The target is ribosome-binding factor A from a Planctomycetaceae bacterium.

Target sequence: MSSRRLARMAQAIRESVSSAILSELKDPRVQDVTVVGVDVAGDLRSALVRVTVRGDAKSQSLTLHGLRSARGFLQSRIGDRLKTRYTPVLEFALDDEARQHLEAAQLLKEIEQERILSVETSEESMDSD

Starting nanobody, numbered sequentially along the chain: QVQLVESGGGLVQAGGSLRLSCVVSGSISRYWNMGWYRQAPGKQRELVAAIDSDGSTYYVDSVKGRFTISKDNAKKTVYLQMNSLKPEDTADYFCNLNDYSPRGESVWGQGTQVTVSS

Predicted structure:
């Protein structure tokens, strides 16, 4: 896929998710969240939403769970905006300096590993290759 | 308007079990999340366990393996099965609903007291 098409999709996802978090999600677990970037897999089937969360590690883990629980709602908002045949599955991760240096496919594999270890139930695994 | 009614709290000895129930009255949308929170005297309210409309669950470390959250969609009820209770579990337990529709709200119940004696 062209890098410009992926960039447009990532920006649209970023805007939709940021707006929904700010004005629509009334979940006490989702507080003090900023979307700092979105990485869309080359096959357009998944997108990584990178966030910063104020607080300690427990608050950050709780907030990530809240975002994941809202995944279906956030994906419906993105579907309305993107007008594509299907909406990418959203994954959520904390942004940090180490993650900024990783390619989207590699980072999505790390997220799958964390998801397995956290007892989080998810149907999706990242396999962008 | 959506309301939550908790039940099932009480006094129990350490090692015992209780099952909390949270019944939803009113209409909720396709996308939602419910959770049990607790607040001990002098402490902030903290999440204990959560379940979403897809059935995915989350537990804080202090209750993993002891507590189980579940739902019954037909009865519009969420349960918290609490086993191997410890005095540290003593708190007011609150049910929370987050209905993610544009008209949805975050709703809290009035709470049910759980007291675990040693």

The structures and binding effects described here, however plausible, are predictions rather than measurements.

## Variant 1: D52Y+Y100R

The binder's Asp52 rests on target Ser69, while its Tyr100 lies against target Leu25, Asp27, Ala70 and Phe73 and hydrogen-bonds to Asp27. What does D52Y+Y100R do to the starting design, our first template?

Result: The pair is predicted to be strongly deleterious, and the template stays. No reliable binding geometry emerges. Arginine may suit the largely nonpolar patch poorly, but either replacement could be responsible.

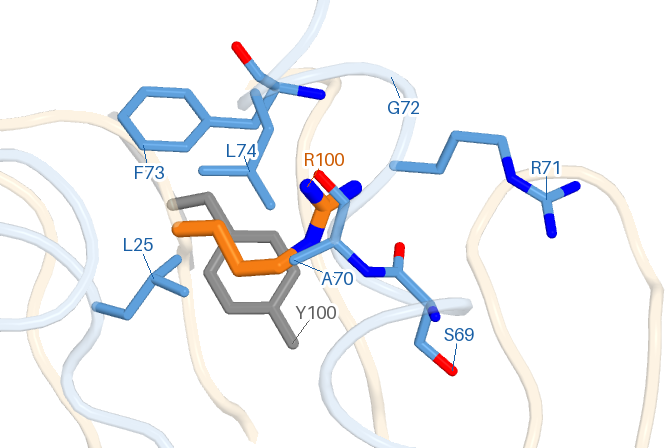
Y100R overlaid on the template's pose near target Leu25, Ala70 and Phe73, with the old side chain gray, the new one orange and target residues blue. Here and below, any dashes link polar atoms that lie close in one sampled model; the text goes by what most predictions agree on, which may be fewer bonds.

## Variant 2: N98D

In the binder's CDR3 loop, Asn98 touches target Asp27 and hydrogen-bonds to it. Does N98D, which keeps nearly the same shape, matter?

Result: It is expected to reduce affinity sharply and is dropped. The binder cannot be placed with confidence. A likely cause is that a hydrogen-bond donor becomes a negative charge facing another.

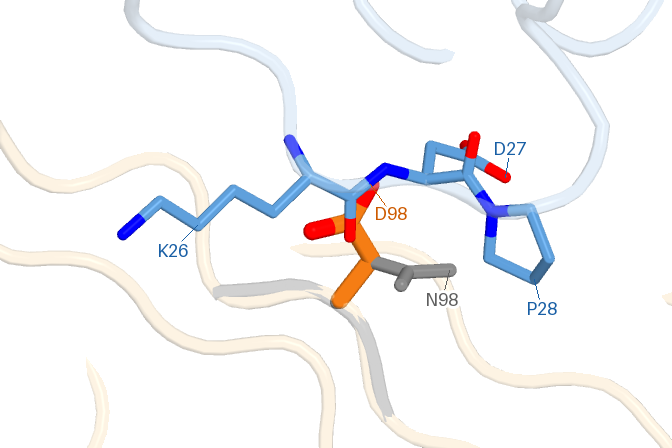
N98D overlaid on the template's pose, beside target Lys26, Asp27 and Pro28.

## Variant 3: N98D+G104L

The binder's Gly104 only grazes target Lys26. What if G104L accompanies N98D, the replacement facing target Asp27?

Result: This variant too is predicted to be highly deleterious, with no dependable pose. N98D alone is enough for such a loss, so we learn only that leucine does not rescue it.

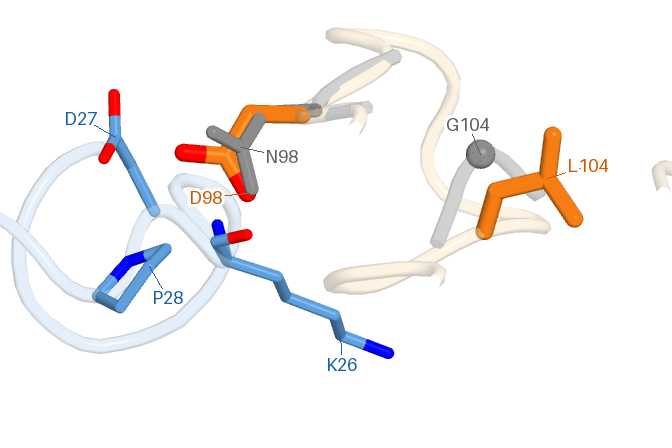
N98D+G104L overlaid on the template's pose, with target Lys26, Asp27 and Pro28.

## Variant 4: Y100F

The binder's Tyr100 offers a ring to target Leu25, Ala70 and Phe73, and a hydrogen bond to target Asp27. What happens when Y100F removes its hydroxyl?

Result: The replacement is expected to enhance affinity greatly, and this variant becomes the template. Phe100 keeps the three nonpolar contacts and gives up Asp27, while the binder's Asn33 switches its hydrogen bond from target Arg29 to Asp27. The site seems to prefer a plain ring, perhaps because burying the hydroxyl costs more than its bond repays.

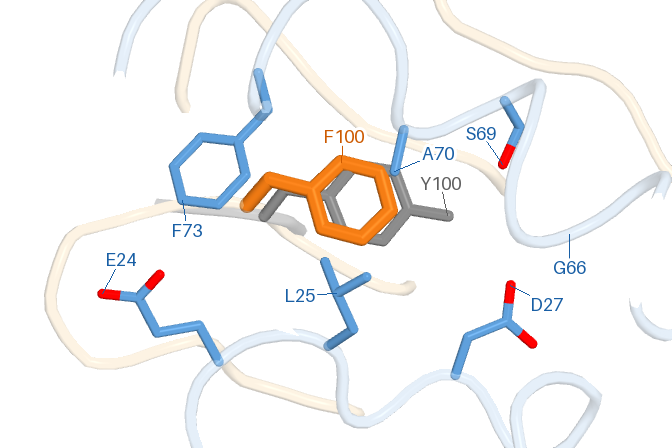
Y100F among target Leu25, Asp27, Ala70 and Phe73.

## Variant 5: N33S

In CDR1, the binder's Asn33 now hydrogen-bonds to target Asp27 and Ser69 and leans on the latter. How does the shorter side chain of N33S fare?

Result: N33S is predicted to be beneficial and joins Y100F in the template. Ser33 hydrogen-bonds to target Arg29, and the binder's Asp52 gains a bond to target Ser69. A smaller polar residue may give its neighbours room to settle.

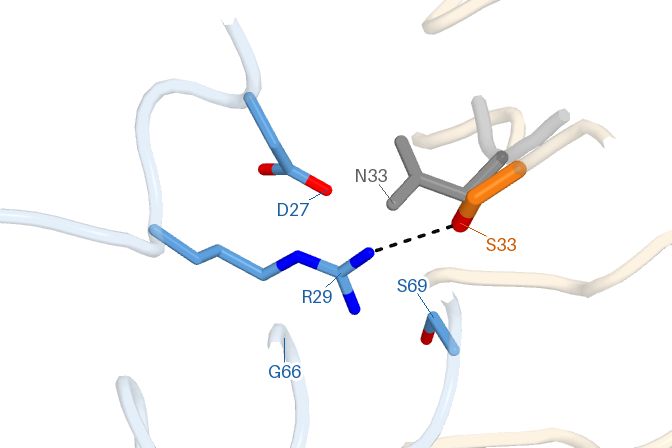
N33S with target Asp27, Arg29 and Ser69.

## Variant 6: P102K

Pro102, in the binder's CDR3, brushes target Glu24, Phe73 and Arg77. With both charges nearby, what should we expect from P102K?

Result: Lysine is expected to reduce affinity severely, so proline stays. No trustworthy pose is found. Proline restricts the backbone, and the loop may depend on that stiffness.

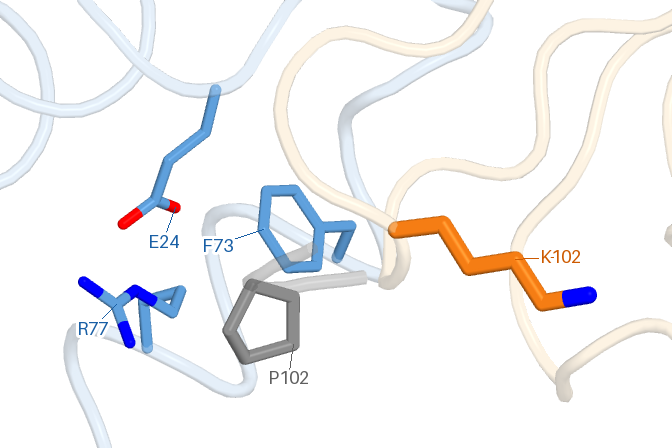
P102K overlaid on the template's pose, near target Glu24, Phe73 and Arg77.

## Variant 7: S106T

The binder's Ser106 sits against target Lys26 and hydrogen-bonds to its backbone. S106T keeps the hydroxyl and adds a methyl group, but to what effect?

Result: Small as it is, the replacement is predicted to be strongly deleterious and is set aside. Thr106 keeps the hydrogen bond but loses the packing against Lys26. Branching may spoil the fit, though the contacts hardly explain so large a loss.

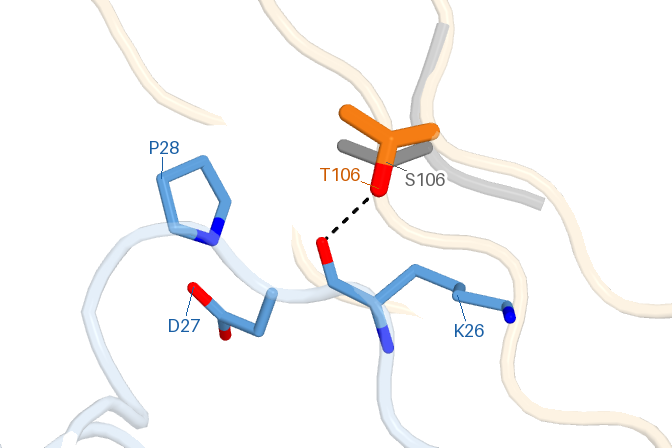
S106T beside target Lys26, Asp27 and Pro28.

## Variant 8: Y31F+A50R

The binder's Tyr31 covers target Gly72 and Phe73, and its Ala50, in CDR2, just reaches target Arg29. Where does Y31F+A50R lead?

Result: Together they are expected to reduce affinity greatly, leaving no well-defined complex, and neither is kept. Arg50 might crowd and repel target Arg29, but its effect cannot be separated from that of the missing hydroxyl.

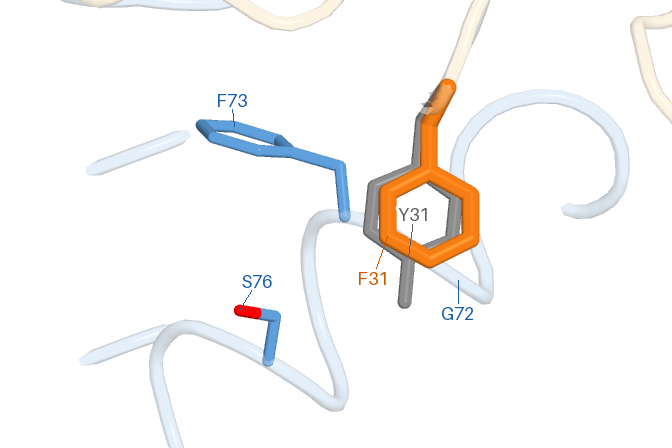
Y31F overlaid on the template's pose, with target Gly72, Phe73 and Ser76.

## Variant 9: S33V

The template's Ser33 hydrogen-bonds to target Arg29. How does this position respond to S33V, another fairly small residue?

Result: Valine is predicted to be highly deleterious, and serine remains. The pose is uncertain, but a branched side chain unable to hydrogen-bond plausibly suits these polar surroundings badly.

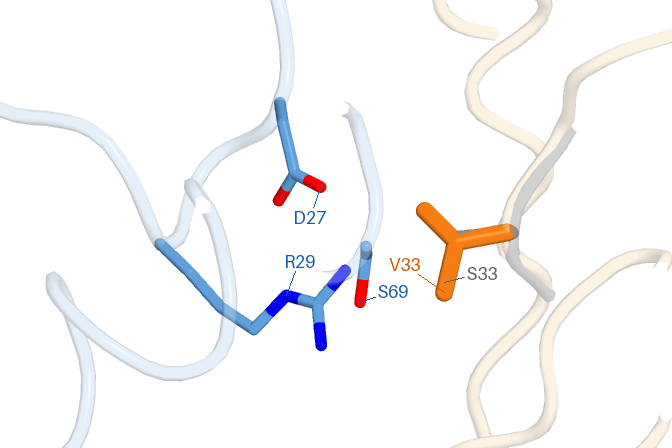
S33V overlaid on the template's pose, near target Asp27, Arg29 and Ser69.

## Variant 10: P102L

Return to the binder's Pro102 and its light contact with target Glu24, Phe73 and Arg77. What does a nonpolar replacement, P102L, do?

Result: It is expected to reduce affinity steeply, yields no convincing pose and is discarded. Since lysine and leucine fare alike, proline's compact shape or backbone constraint probably matters more than polarity.

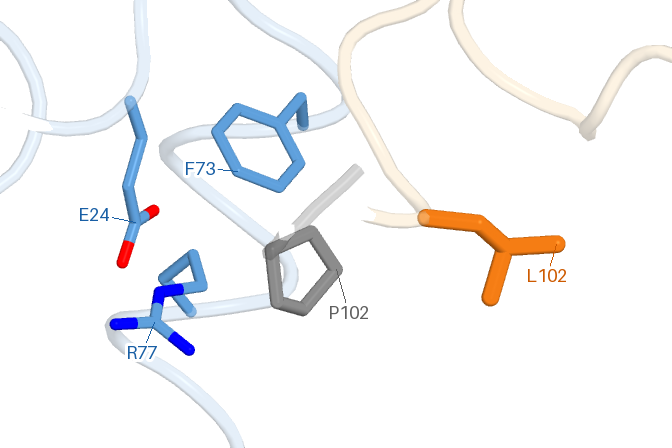
P102L overlaid on the template's pose, beside target Glu24, Phe73 and Arg77.

## Variant 11: S33D+G104L

The binder's Ser33 bonds to target Arg29, while its Gly104 skims target Glu24 and Lys26. What comes of adding charge and bulk with S33D+G104L?

Result: The combination is predicted to be strongly deleterious, with no settled geometry, and the template is unchanged. Target Asp27 may repel the aspartate, or leucine may distort CDR3; neither replacement is tested alone.

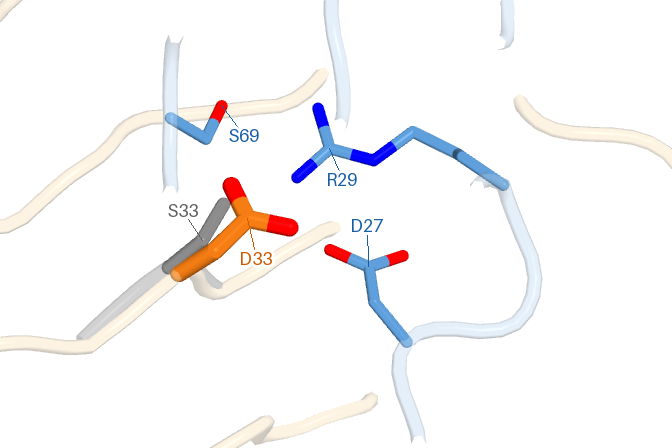
S33D overlaid on the template's pose, with target Asp27, Arg29 and Ser69.

## Variant 12: Y31S

The binder's Tyr31 lies across target Gly72 and Phe73. What follows when Y31S offers a hydroxyl without the ring?

Result: Serine is expected to reduce affinity drastically, so tyrosine stays. Although the variant cannot be positioned reliably, serine is probably too short to cover the helix surface that Gly72 leaves open.

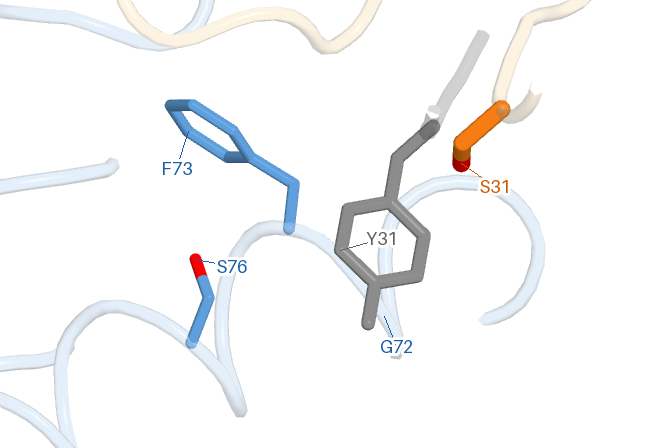
Y31S with target Gly72, Phe73 and Ser76.

## Variant 13: D52E

In CDR2, the binder's Asp52 both touches and hydrogen-bonds to target Ser69. D52E keeps the charge and adds one carbon, so does length count?

Result: The longer acid is predicted to be severely deleterious and is not adopted. No secure pose shows why, but glutamate may overshoot a space that aspartate fits.

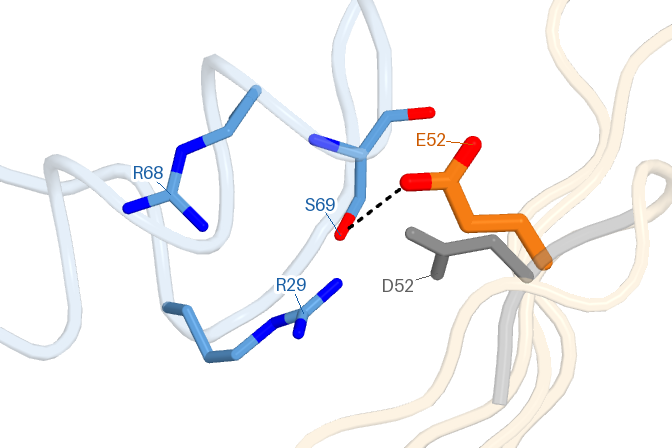
D52E near target Arg29, Arg68 and Ser69.

## Variant 14: D99E+S101G

On either side of the binder's Phe100, Asp99 makes no lasting target contact and Ser101 lightly meets target Glu24 and Phe73. What does D99E+S101G change?

Result: The pair is expected to enhance affinity and enters the template. Gly101 forms a backbone-to-backbone hydrogen bond with target Glu24, which Glu99 only grazes. Elsewhere, the binder's Ser33 gains a hydrogen bond to target Asp27, while its Asp52 and Asn98 lose theirs to target Ser69 and Asp27, respectively. Glycine's flexibility may let the loop approach Glu24, though neither replacement can be credited alone.

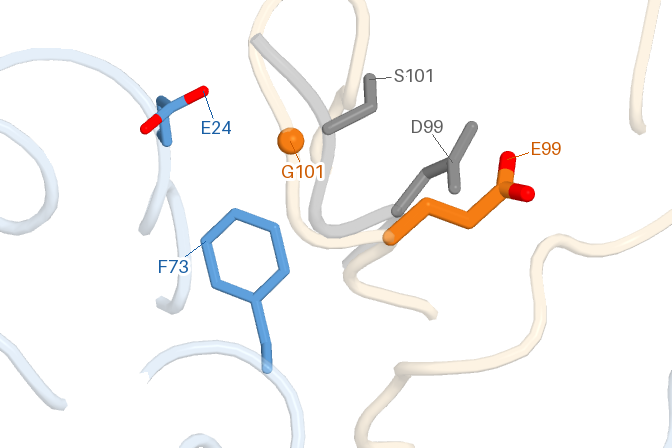
D99E+S101G with target Glu24 and Phe73.

## Variant 15: S29F+R30W

Neither Ser29 nor Arg30, in the binder's CDR1, consistently touches the target. What happens when S29F+R30W puts aromatic rings there?

Result: This variant is predicted to be strongly deleterious and is not retained. It has no credible pose, and the old contacts offer no explanation. The bulky pair might reshape the loop carrying the binder's Tyr31 and Ser33.

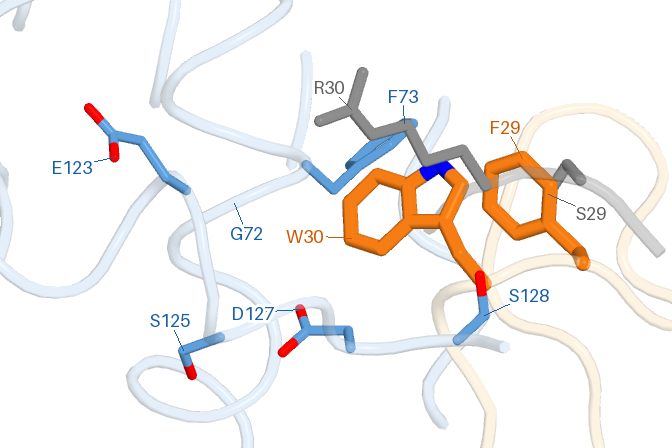
S29F+R30W with target Gly72, Phe73, Glu123 and Asp127.

## What the target wants

The best design is variant 14, carrying N33S+D99E+Y100F+S101G. Together these replacements are expected to enhance affinity greatly over the start, and the interface is modelled with confidence.

Final sequence: QVQLVESGGGLVQAGGSLRLSCVVSGSISRYWSMGWYRQAPGKQRELVAAIDSDGSTYYVDSVKGRFTISKDNAKKTVYLQMNSLKPEDTADYFCNLNEFGPRGESVWGQGTQVTVSS

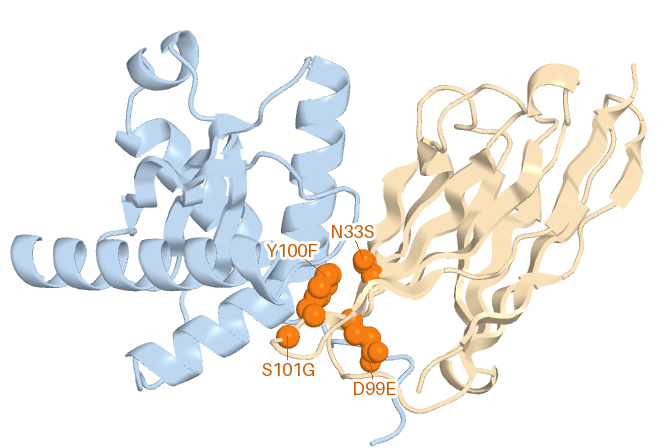
The final complex, with the target pale blue, the binder pale orange and side chains that differ from the start as orange spheres.

The predictions favor aromatic rings on the target's nonpolar surface: the binder's Phe100 against target Leu25, Ser69, Ala70 and Phe73, and its Tyr31 over target Gly72, Phe73 and Ser76. At polar sites they favor short binder side chains, with neutral Ser33 and Asn98 at target Asp27, Asp52 at target Ser69, and Ser106 at target Lys26. Beside target Glu24, they favor keeping the binder's Pro102 and pairing Gly101 with Glu99.

Several binder positions support the modelled interface but are never varied. Tyr37, Asn96 and Trp108 meet target Pro28, Leu47 meets target Arg29 and Leu62, and Tyr58 meets target Leu62 and His65.

In the binder, the predictions disfavor aspartate at 98, valine at 33, serine in place of the ring at 31, and lysine or leucine at 102. Even one added carbon, as in D52E or S106T, is expected to reduce affinity sharply.